Q: The target is a DUF1871 domain-containing protein from Devosia, possibly a single domain of it, and the binder is a nanobody.

Target: MTLNLRRVEQALWKDWDPIGVHAMGGPRDEYDSYAPTVLRMLLAGTTEEELVTHLHAIETEQMGLDGARPYRAARALLRLALERGDGPTRSRV

Starting design: QVQLQESGGGLVQAGGSLRLSCAASGSISSNAIMGWYRQAPGKQREFVAISYRSETEYAGSVKGRFTISRDNAKNTVYLQMNSLEPEDTAVYYCNVNTRRGDYWGQGTQVTVSA

This is the structural model for those sequences.
Amino acid sequence: MTLNLRRVEQALWKDWDPIGVHAMGGPRDEYDSYAPTVLRMLLAGTTEEELVTHLHAIETEQMGLDGARPYRAARALLRLALERGDGPTRSRV
Amino acid sequence: QVQLQESGGGLVQAGGSLRLSCAASGSISSNAIMGWYRQAPGKQREFVAISYRSETEYAGSVKGRFTISRDNAKNTVYLQMNSLEPEDTAVYYCNVNTRRGDYWGQGTQVTVSA
Repeated sequence: MTLNLRRVEQALWKDWDPIGVHAMGGPRDEYDSYAPTVLRMLLAGTTEEELVTHLHAIETEQMGLDGARPYRAARALLRLALERGDGPTRSRV
Repeated sequence: QVQLQESGGGLVQAGGSLRLSCAASGSISSNAIMGWYRQAPGKQREFVAISYRSETEYAGSVKGRFTISRDNAKNTVYLQMNSLEPEDTAVYYCNVNTRRGDYWGQGTQVTVSA
């Protein structure tokens, strides 16, 4: 099971964490509300820049942050999409 | 566990239409993401369309020609394919992505002749 809602929730908590909830030992479900849309973007084959733009808009518009664009978090999420089929050769009929 | 059964594939001439169906076993949450992917011989599987709640998303190559829809009462997702082109020839796979898993059908062949 390489790509599902639970995996996206975990990655947002671990690899995104824009307000530092993971670092401070806060609730693991803090970012769960953002996961369905991110999962949909990954399933539809989003690009790194599209995903960065989406995450950054959340940071600025909903969280009031003013920081660097979250390329590290976007790459971690895209890695889940690359792992989805356990490689392209196993997904072939 | 979710099992998927696709139907509706076949041979059609360019410009024609087909409607694919995918029935899912068991109860599928309205929050499940249901979709279609395709794989042509010698190519990687590619995204075609997804449906999530009231939202839809399409690959650019099929936008305006294909329509995804779902019937939650029947646990079924559909793909209406219009203005078919030879480049649409592929095995089409149904996909259901839930909180617990990522489920695939066995695929249905669509062949579009020139």

How does this design sit on the target?

A: All structures and outcomes here are computed, not measured, and reflect how a prediction model rates each variant's interface. Numbering is sequential along each chain, without an antibody scheme.

On the target's helical surface, Leu39 and Leu43 meet Ile33 of the binder's CDR1, and Ala44 meets framework Phe47. Target Arg40 is surrounded by Ile50, Tyr52 and Glu55 of CDR2. CDR3 runs beside the target's N-terminal stretch, from Leu3 to Glu9. In a target loop, Arg84 is held by four binder residues: Tyr37 and Asn95 through hydrogen bonds, Asp102 through a salt bridge, and Trp104 through packing.

Q: The first trial changes the binder's tyrosine 52 to glutamate. Its ring rests on target Pro36 and Arg40. What happens?

A: Predicted binding is weaker, so the starting design remains the parent sequence, the best so far on which each trial builds. No reliable pose emerges, but a charge complementary to Arg40 apparently cannot replace the ring.

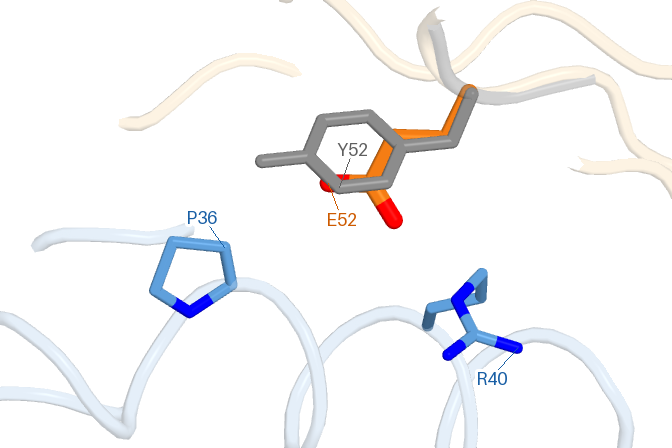
Tyrosine 52 to glutamate, overlaid on the parent pose, with the old side chain gray, the new one orange, and target Pro36 and Arg40 blue. In every panel, a dashed line is a polar contact in that particular model; the text counts only contacts that most of the models share.

Q: What about isoleucine 33 to glutamine, where the binder touches target Leu39 and Leu43?

A: The modelled interface deteriorates sharply, and the binder cannot be placed with confidence. A polar amide is probably a poor partner for two leucines.

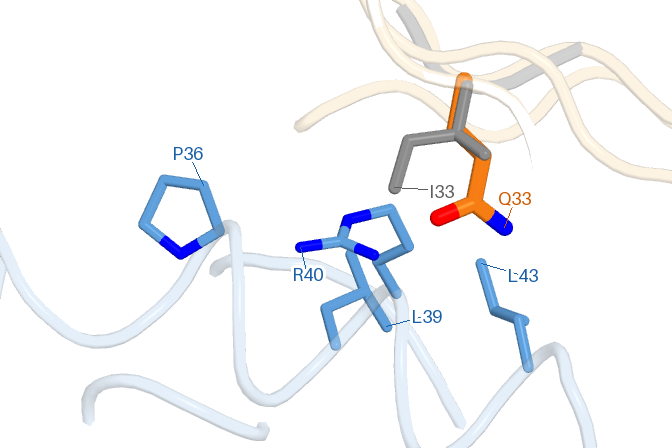
Isoleucine 33 to glutamine on the parent pose, with target Pro36, Leu39, Arg40 and Leu43.

Q: In CDR3, Arg100 only grazes target Asn4. How does arginine 100 to serine fare?

A: It outperforms the parent sequence in silico and is carried forward. The Ser100 backbone hydrogen-bonds to Asn4. Binder Asn97 and Trp104 gain packing on target Asn4 and Pro88 respectively, while binder Arg99 loses its packing on Leu5. A smaller side chain may let the loop settle closer.

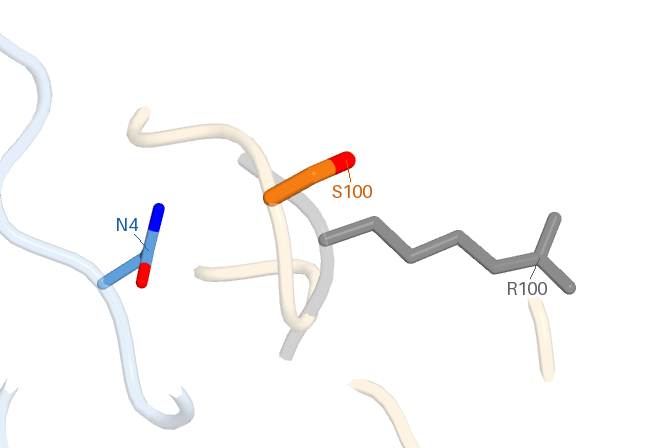
Arginine 100 to serine, beside target Asn4.

Q: Next come arginine 99 to tyrosine and glycine 101 to arginine together. Arg99 has a backbone hydrogen bond to target Asn4 and a salt bridge to Glu9, but lies near the like-charged Arg6. Gly101 brushes target Thr2 and Asn4. What follows?

A: The modelled interface improves, and both substitutions join the parent sequence. Tyr99 makes backbone-to-backbone hydrogen bonds with target Leu5 and Arg6, packs against both and Glu9, and hydrogen-bonds to Glu9. Arg101 hardly touches Leu3 and Asn4. Added packing and relief of charge repulsion are plausible reasons, though this trial cannot divide the credit.

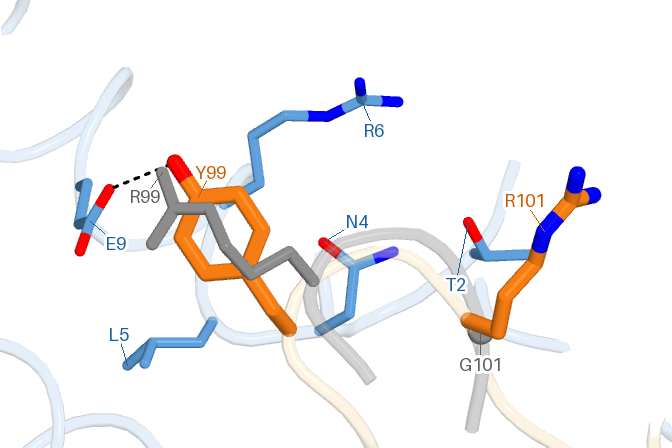
Arginine 99 to tyrosine and glycine 101 to arginine, with target Thr2, Asn4, Leu5, Arg6 and Glu9.

Q: Asn97 in CDR3 hydrogen-bonds to the backbone of target Leu3 and leans on Leu43. What does asparagine 97 to tyrosine do?

A: The predicted effect is strongly negative, leaving no dependable pose. The ring may be too bulky for the space between those residues.

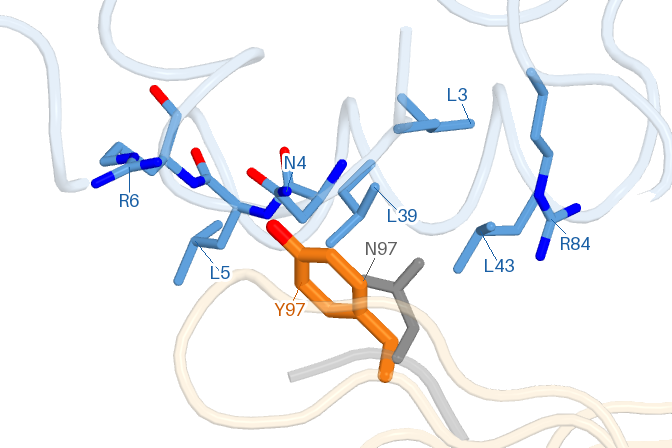
Asparagine 97 to tyrosine on the parent pose, near target Leu3, Asn4, Leu43 and Arg84.

Q: And glutamate 55 to isoleucine with tyrosine 99 to proline? Glu55 forms a salt bridge with target Arg40, while Tyr99 engages target Leu5, Arg6 and Glu9.

A: Predicted binding is much weaker, and the placement is uncertain. Isoleucine cannot form the salt bridge, and proline lacks both the aromatic ring and a backbone NH, so either could be responsible.

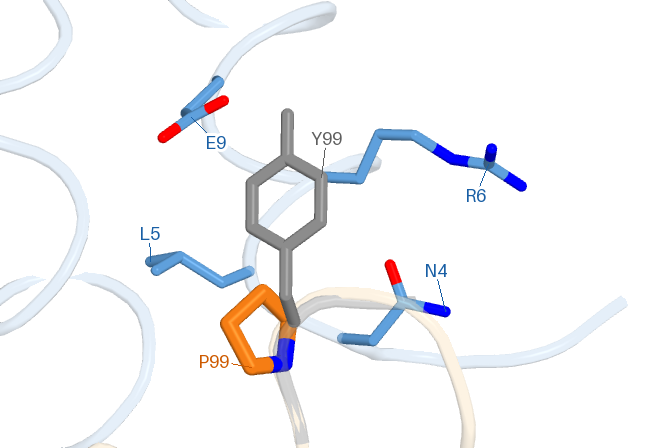
Tyrosine 99 to proline on the parent pose, with target Asn4, Leu5, Arg6 and Glu9.

Q: Another trial pairs asparagine 97 to threonine with aspartate 102 to glutamate. Asn97 contacts target Leu3 and Leu43, and Asp102 pairs with target Arg84. What is the result?

A: The pair underperforms in silico and is dropped. Thr97 packs against target Asn4, Leu39 and Leu43 but lacks the hydrogen bond to Leu3. Glu102 now bonds to that backbone, touches Thr2 and Leu3, and keeps the salt bridge. Binder Thr98 gains a backbone bond with target Leu5, while binder Asn95 loses its bond to Arg84. The new contacts seem not to repay the lost ones.

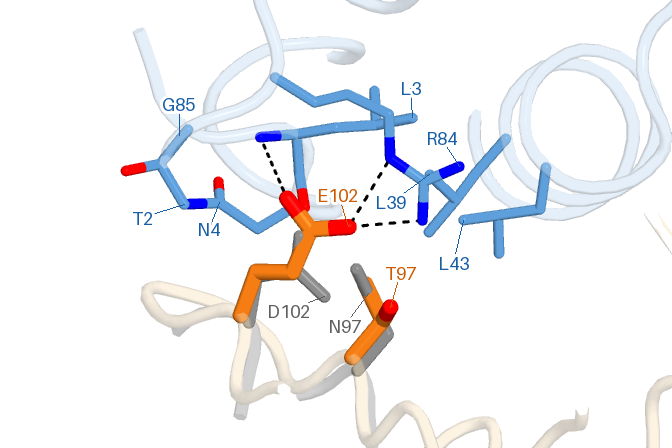
Asparagine 97 to threonine and aspartate 102 to glutamate, with target Leu3, Leu39, Leu43 and Arg84.

Q: What about asparagine 97 to tryptophan, at that same spot between target Leu3 and Leu43?

A: The modelled interface deteriorates greatly, with no trustworthy pose. As with tyrosine, crowding and loss of the amide's hydrogen bond are likely causes.

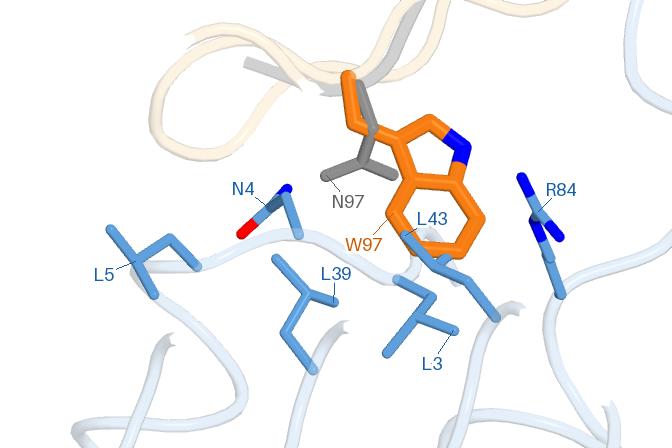
Asparagine 97 to tryptophan on the parent pose, near target Leu3, Leu39, Leu43 and Arg84.

Q: How does aspartate 102 to glutamate do alone, at the salt bridge with target Arg84?

A: It underperforms by a wide margin in silico. Glu102 keeps the salt bridge, packs against Arg84 and bonds to the target's Leu3 backbone, so the contacts do not explain the result. The milder loss alongside Thr97 suggests that the two positions influence each other.

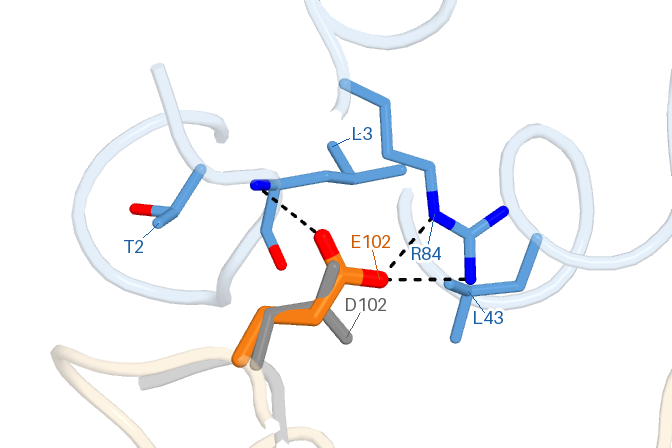
Aspartate 102 to glutamate, with target Thr2, Leu3, Leu43 and Arg84.

Q: Binder Tyr99 lies along target Leu5, Arg6 and Glu9. What comes of tyrosine 99 to glutamine?

A: The predicted effect is negative. Gln99 keeps the backbone bond with Leu5 and touches target Leu39, but gives up Arg6 and Glu9. Target Arg40 gains contact with binder Ile33 while losing Ile50 packing and the Glu55 salt bridge, which suggests the ring helps position the whole binder.

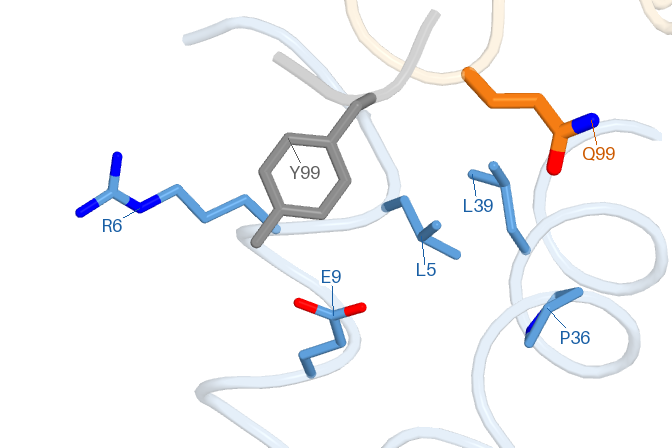
Tyrosine 99 to glutamine, with target Leu5, Arg6, Glu9 and Leu39.

Q: And tyrosine 99 to lysine, facing the same three target residues?

A: Predicted binding is far weaker. Lys99 makes only a salt bridge with Glu9. Binder Ile33 shifts from target Leu43 to Leu5, Tyr37 trades both hydrogen bonds for packing on Leu43, and binder Gln44 meets target Arg92. One charge pair seems a poor substitute for tyrosine's broad contact.

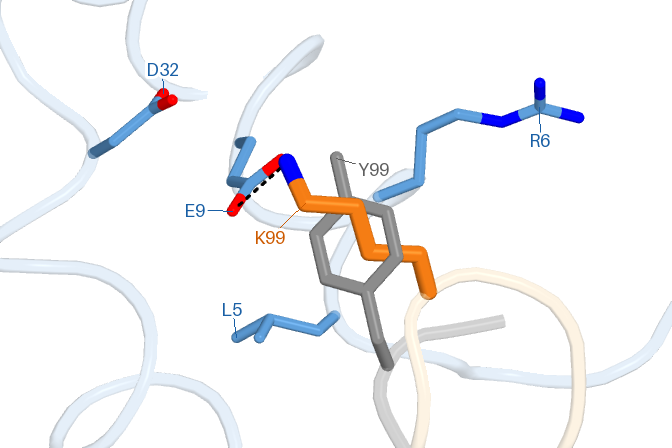
Tyrosine 99 to lysine, with target Leu5, Arg6, Glu9 and Asp32.

Q: Back in CDR2, what does tyrosine 52 to leucine do where the ring covers target Pro36 and Arg40?

A: The modelled interface deteriorates. Leu52 touches Arg40 but not Pro36, and apparently offers nothing to make up the difference.

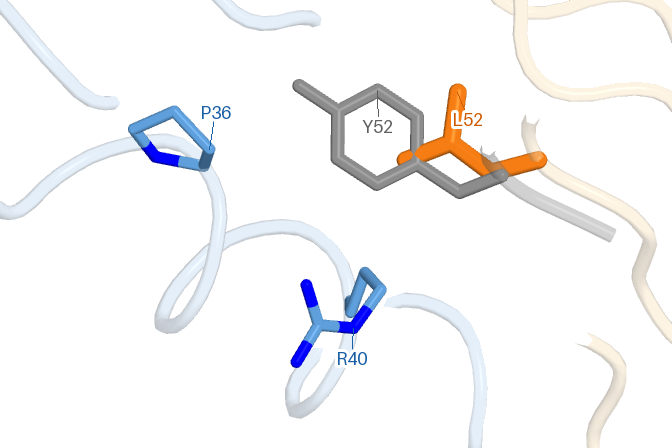
Tyrosine 52 to leucine, beside target Pro36 and Arg40.

Q: What about aspartate 102 to valine, opposite its salt-bridge partner, target Arg84?

A: The predicted effect is large and negative, and the pose is unresolved. Losing the charge probably hurts, although the glutamate trial suggests that geometry matters too.

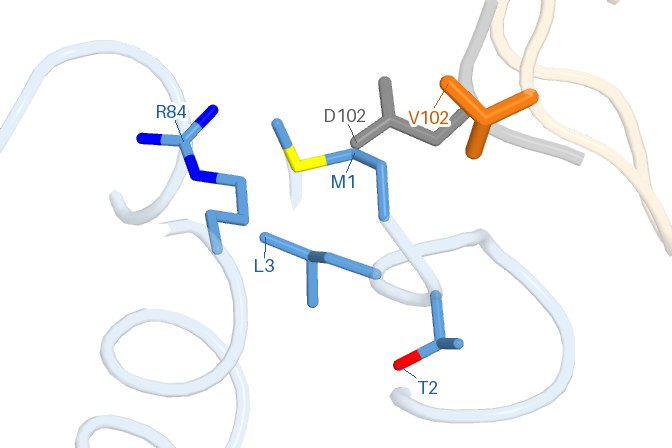
Aspartate 102 to valine, with target Met1, Thr2, Leu3 and Arg84.

Q: Glutamate 55 to tryptophan comes with asparagine 97 to serine. Glu55 pairs with target Arg40, and Asn97 meets target Leu3 and Leu43. How do they fare?

A: They underperform severely in silico, without a credible pose. Tryptophan may crowd Arg40, or serine may be too short to reach Leu3, but the effects cannot be separated.

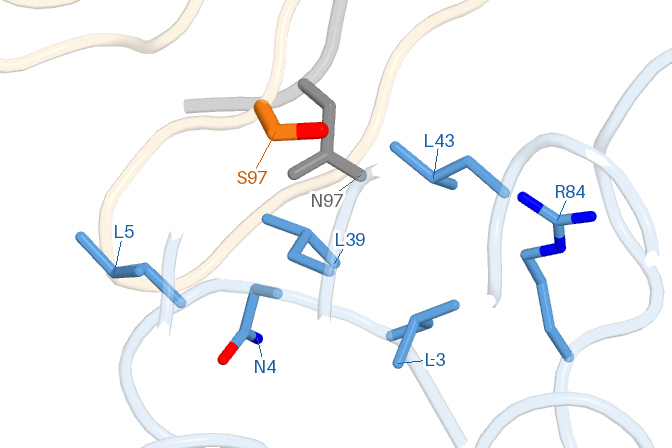
Asparagine 97 to serine, near target Leu3, Asn4, Leu43 and Arg84.

Q: Binder Ile50 packs against target Arg40. What happens with isoleucine 50 to glutamate?

A: Predicted binding is much weaker, and the binder's position is unclear. This site probably needs nonpolar contact, and burying a carboxylate could cost more than attraction to the arginine returns.

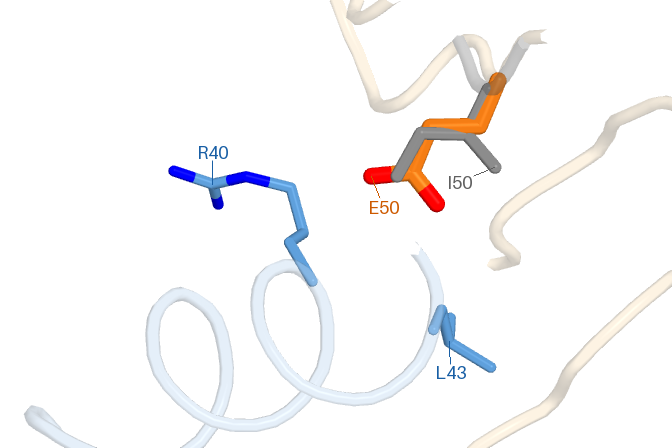
Isoleucine 50 to glutamate on the parent pose, with target Arg40 and Leu43.

Q: What of asparagine 97 to phenylalanine plus tyrosine 99 to glycine? Between them, the old residues contact target Leu3, Leu5, Arg6, Glu9 and Leu43.

A: The modelled interface deteriorates steeply, with no convincing placement. Added bulk at 97 and a missing side chain at 99 could each contribute.

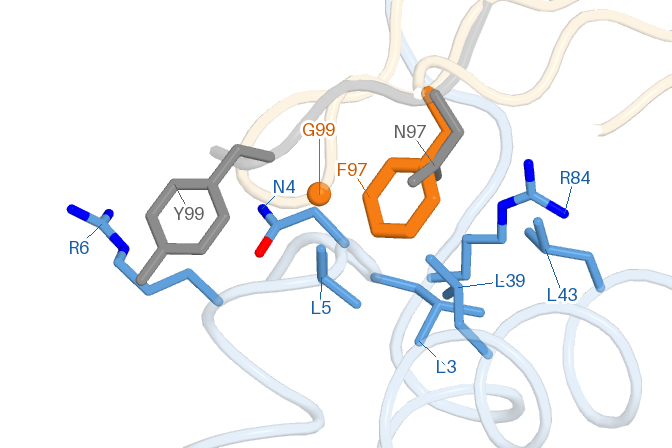
Asparagine 97 to phenylalanine and tyrosine 99 to glycine on the parent pose, with target Leu3, Leu5, Arg6 and Leu43.

Q: And tyrosine 52 to histidine, at the contact with target Pro36 and Arg40?

A: Predicted binding is stronger, and the substitution is kept. His52 gives up Pro36 but both packs against Arg40 and hydrogen-bonds to it. Binder Glu55 now packs against Arg40 instead of forming a salt bridge. A flat ring that also accepts a hydrogen bond may explain this, since neither leucine nor glutamate offers both.

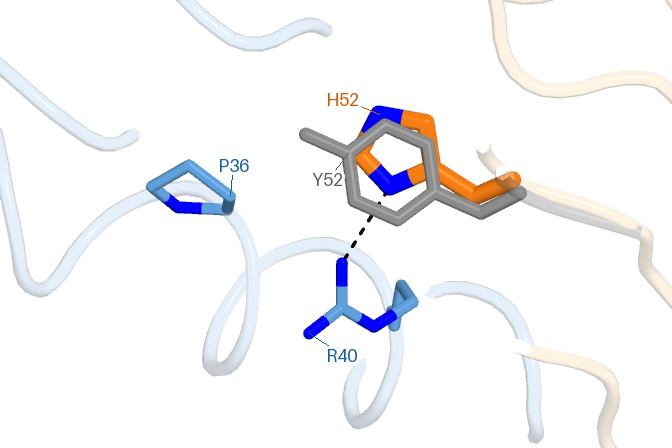
Tyrosine 52 to histidine, beside target Pro36 and Arg40.

Q: Which design comes out best overall?

A: This one, which carries tyrosine 52 to histidine, arginine 99 to tyrosine, arginine 100 to serine and glycine 101 to arginine. It far outperforms the starting design in silico, and its interface is predicted with confidence.

Final design: QVQLQESGGGLVQAGGSLRLSCAASGSISSNAIMGWYRQAPGKQREFVAISHRSETEYAGSVKGRFTISRDNAKNTVYLQMNSLEPEDTAVYYCNVNTYSRDYWGQGTQVTVSA

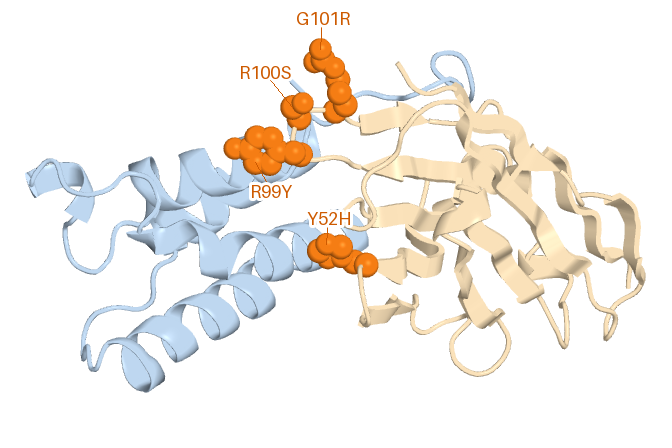
The final complex, with the target pale blue, the binder pale orange and the substituted side chains as orange spheres.

Q: What does this target want from a binder?

A: Along the target's N-terminal stretch, the predictions favor a CDR3 that makes backbone hydrogen bonds, with a compact amide at binder position 97, tyrosine at 99 and a small residue such as serine at 100. Against target Leu39, Arg40 and Leu43, they favor nonpolar Ile33 and Ile50, with a hydrogen-bonding ring at 52. At target Arg84, they prefer the binder's short Asp102 to glutamate or valine. Binder Tyr37, Asn95 and Trp104 also hold that arginine, though no trial varies them, and Glu55 and Arg101 are never tested alone.

The predictions argue against bulky rings at 97, glutamine at 33, and trading Tyr99 for a flexible polar side chain. They also discourage giving up packing merely to match a charge, since glutamate at 50 or 52 near target Arg40 and lysine at 99 near target Glu9 all weaken predicted binding.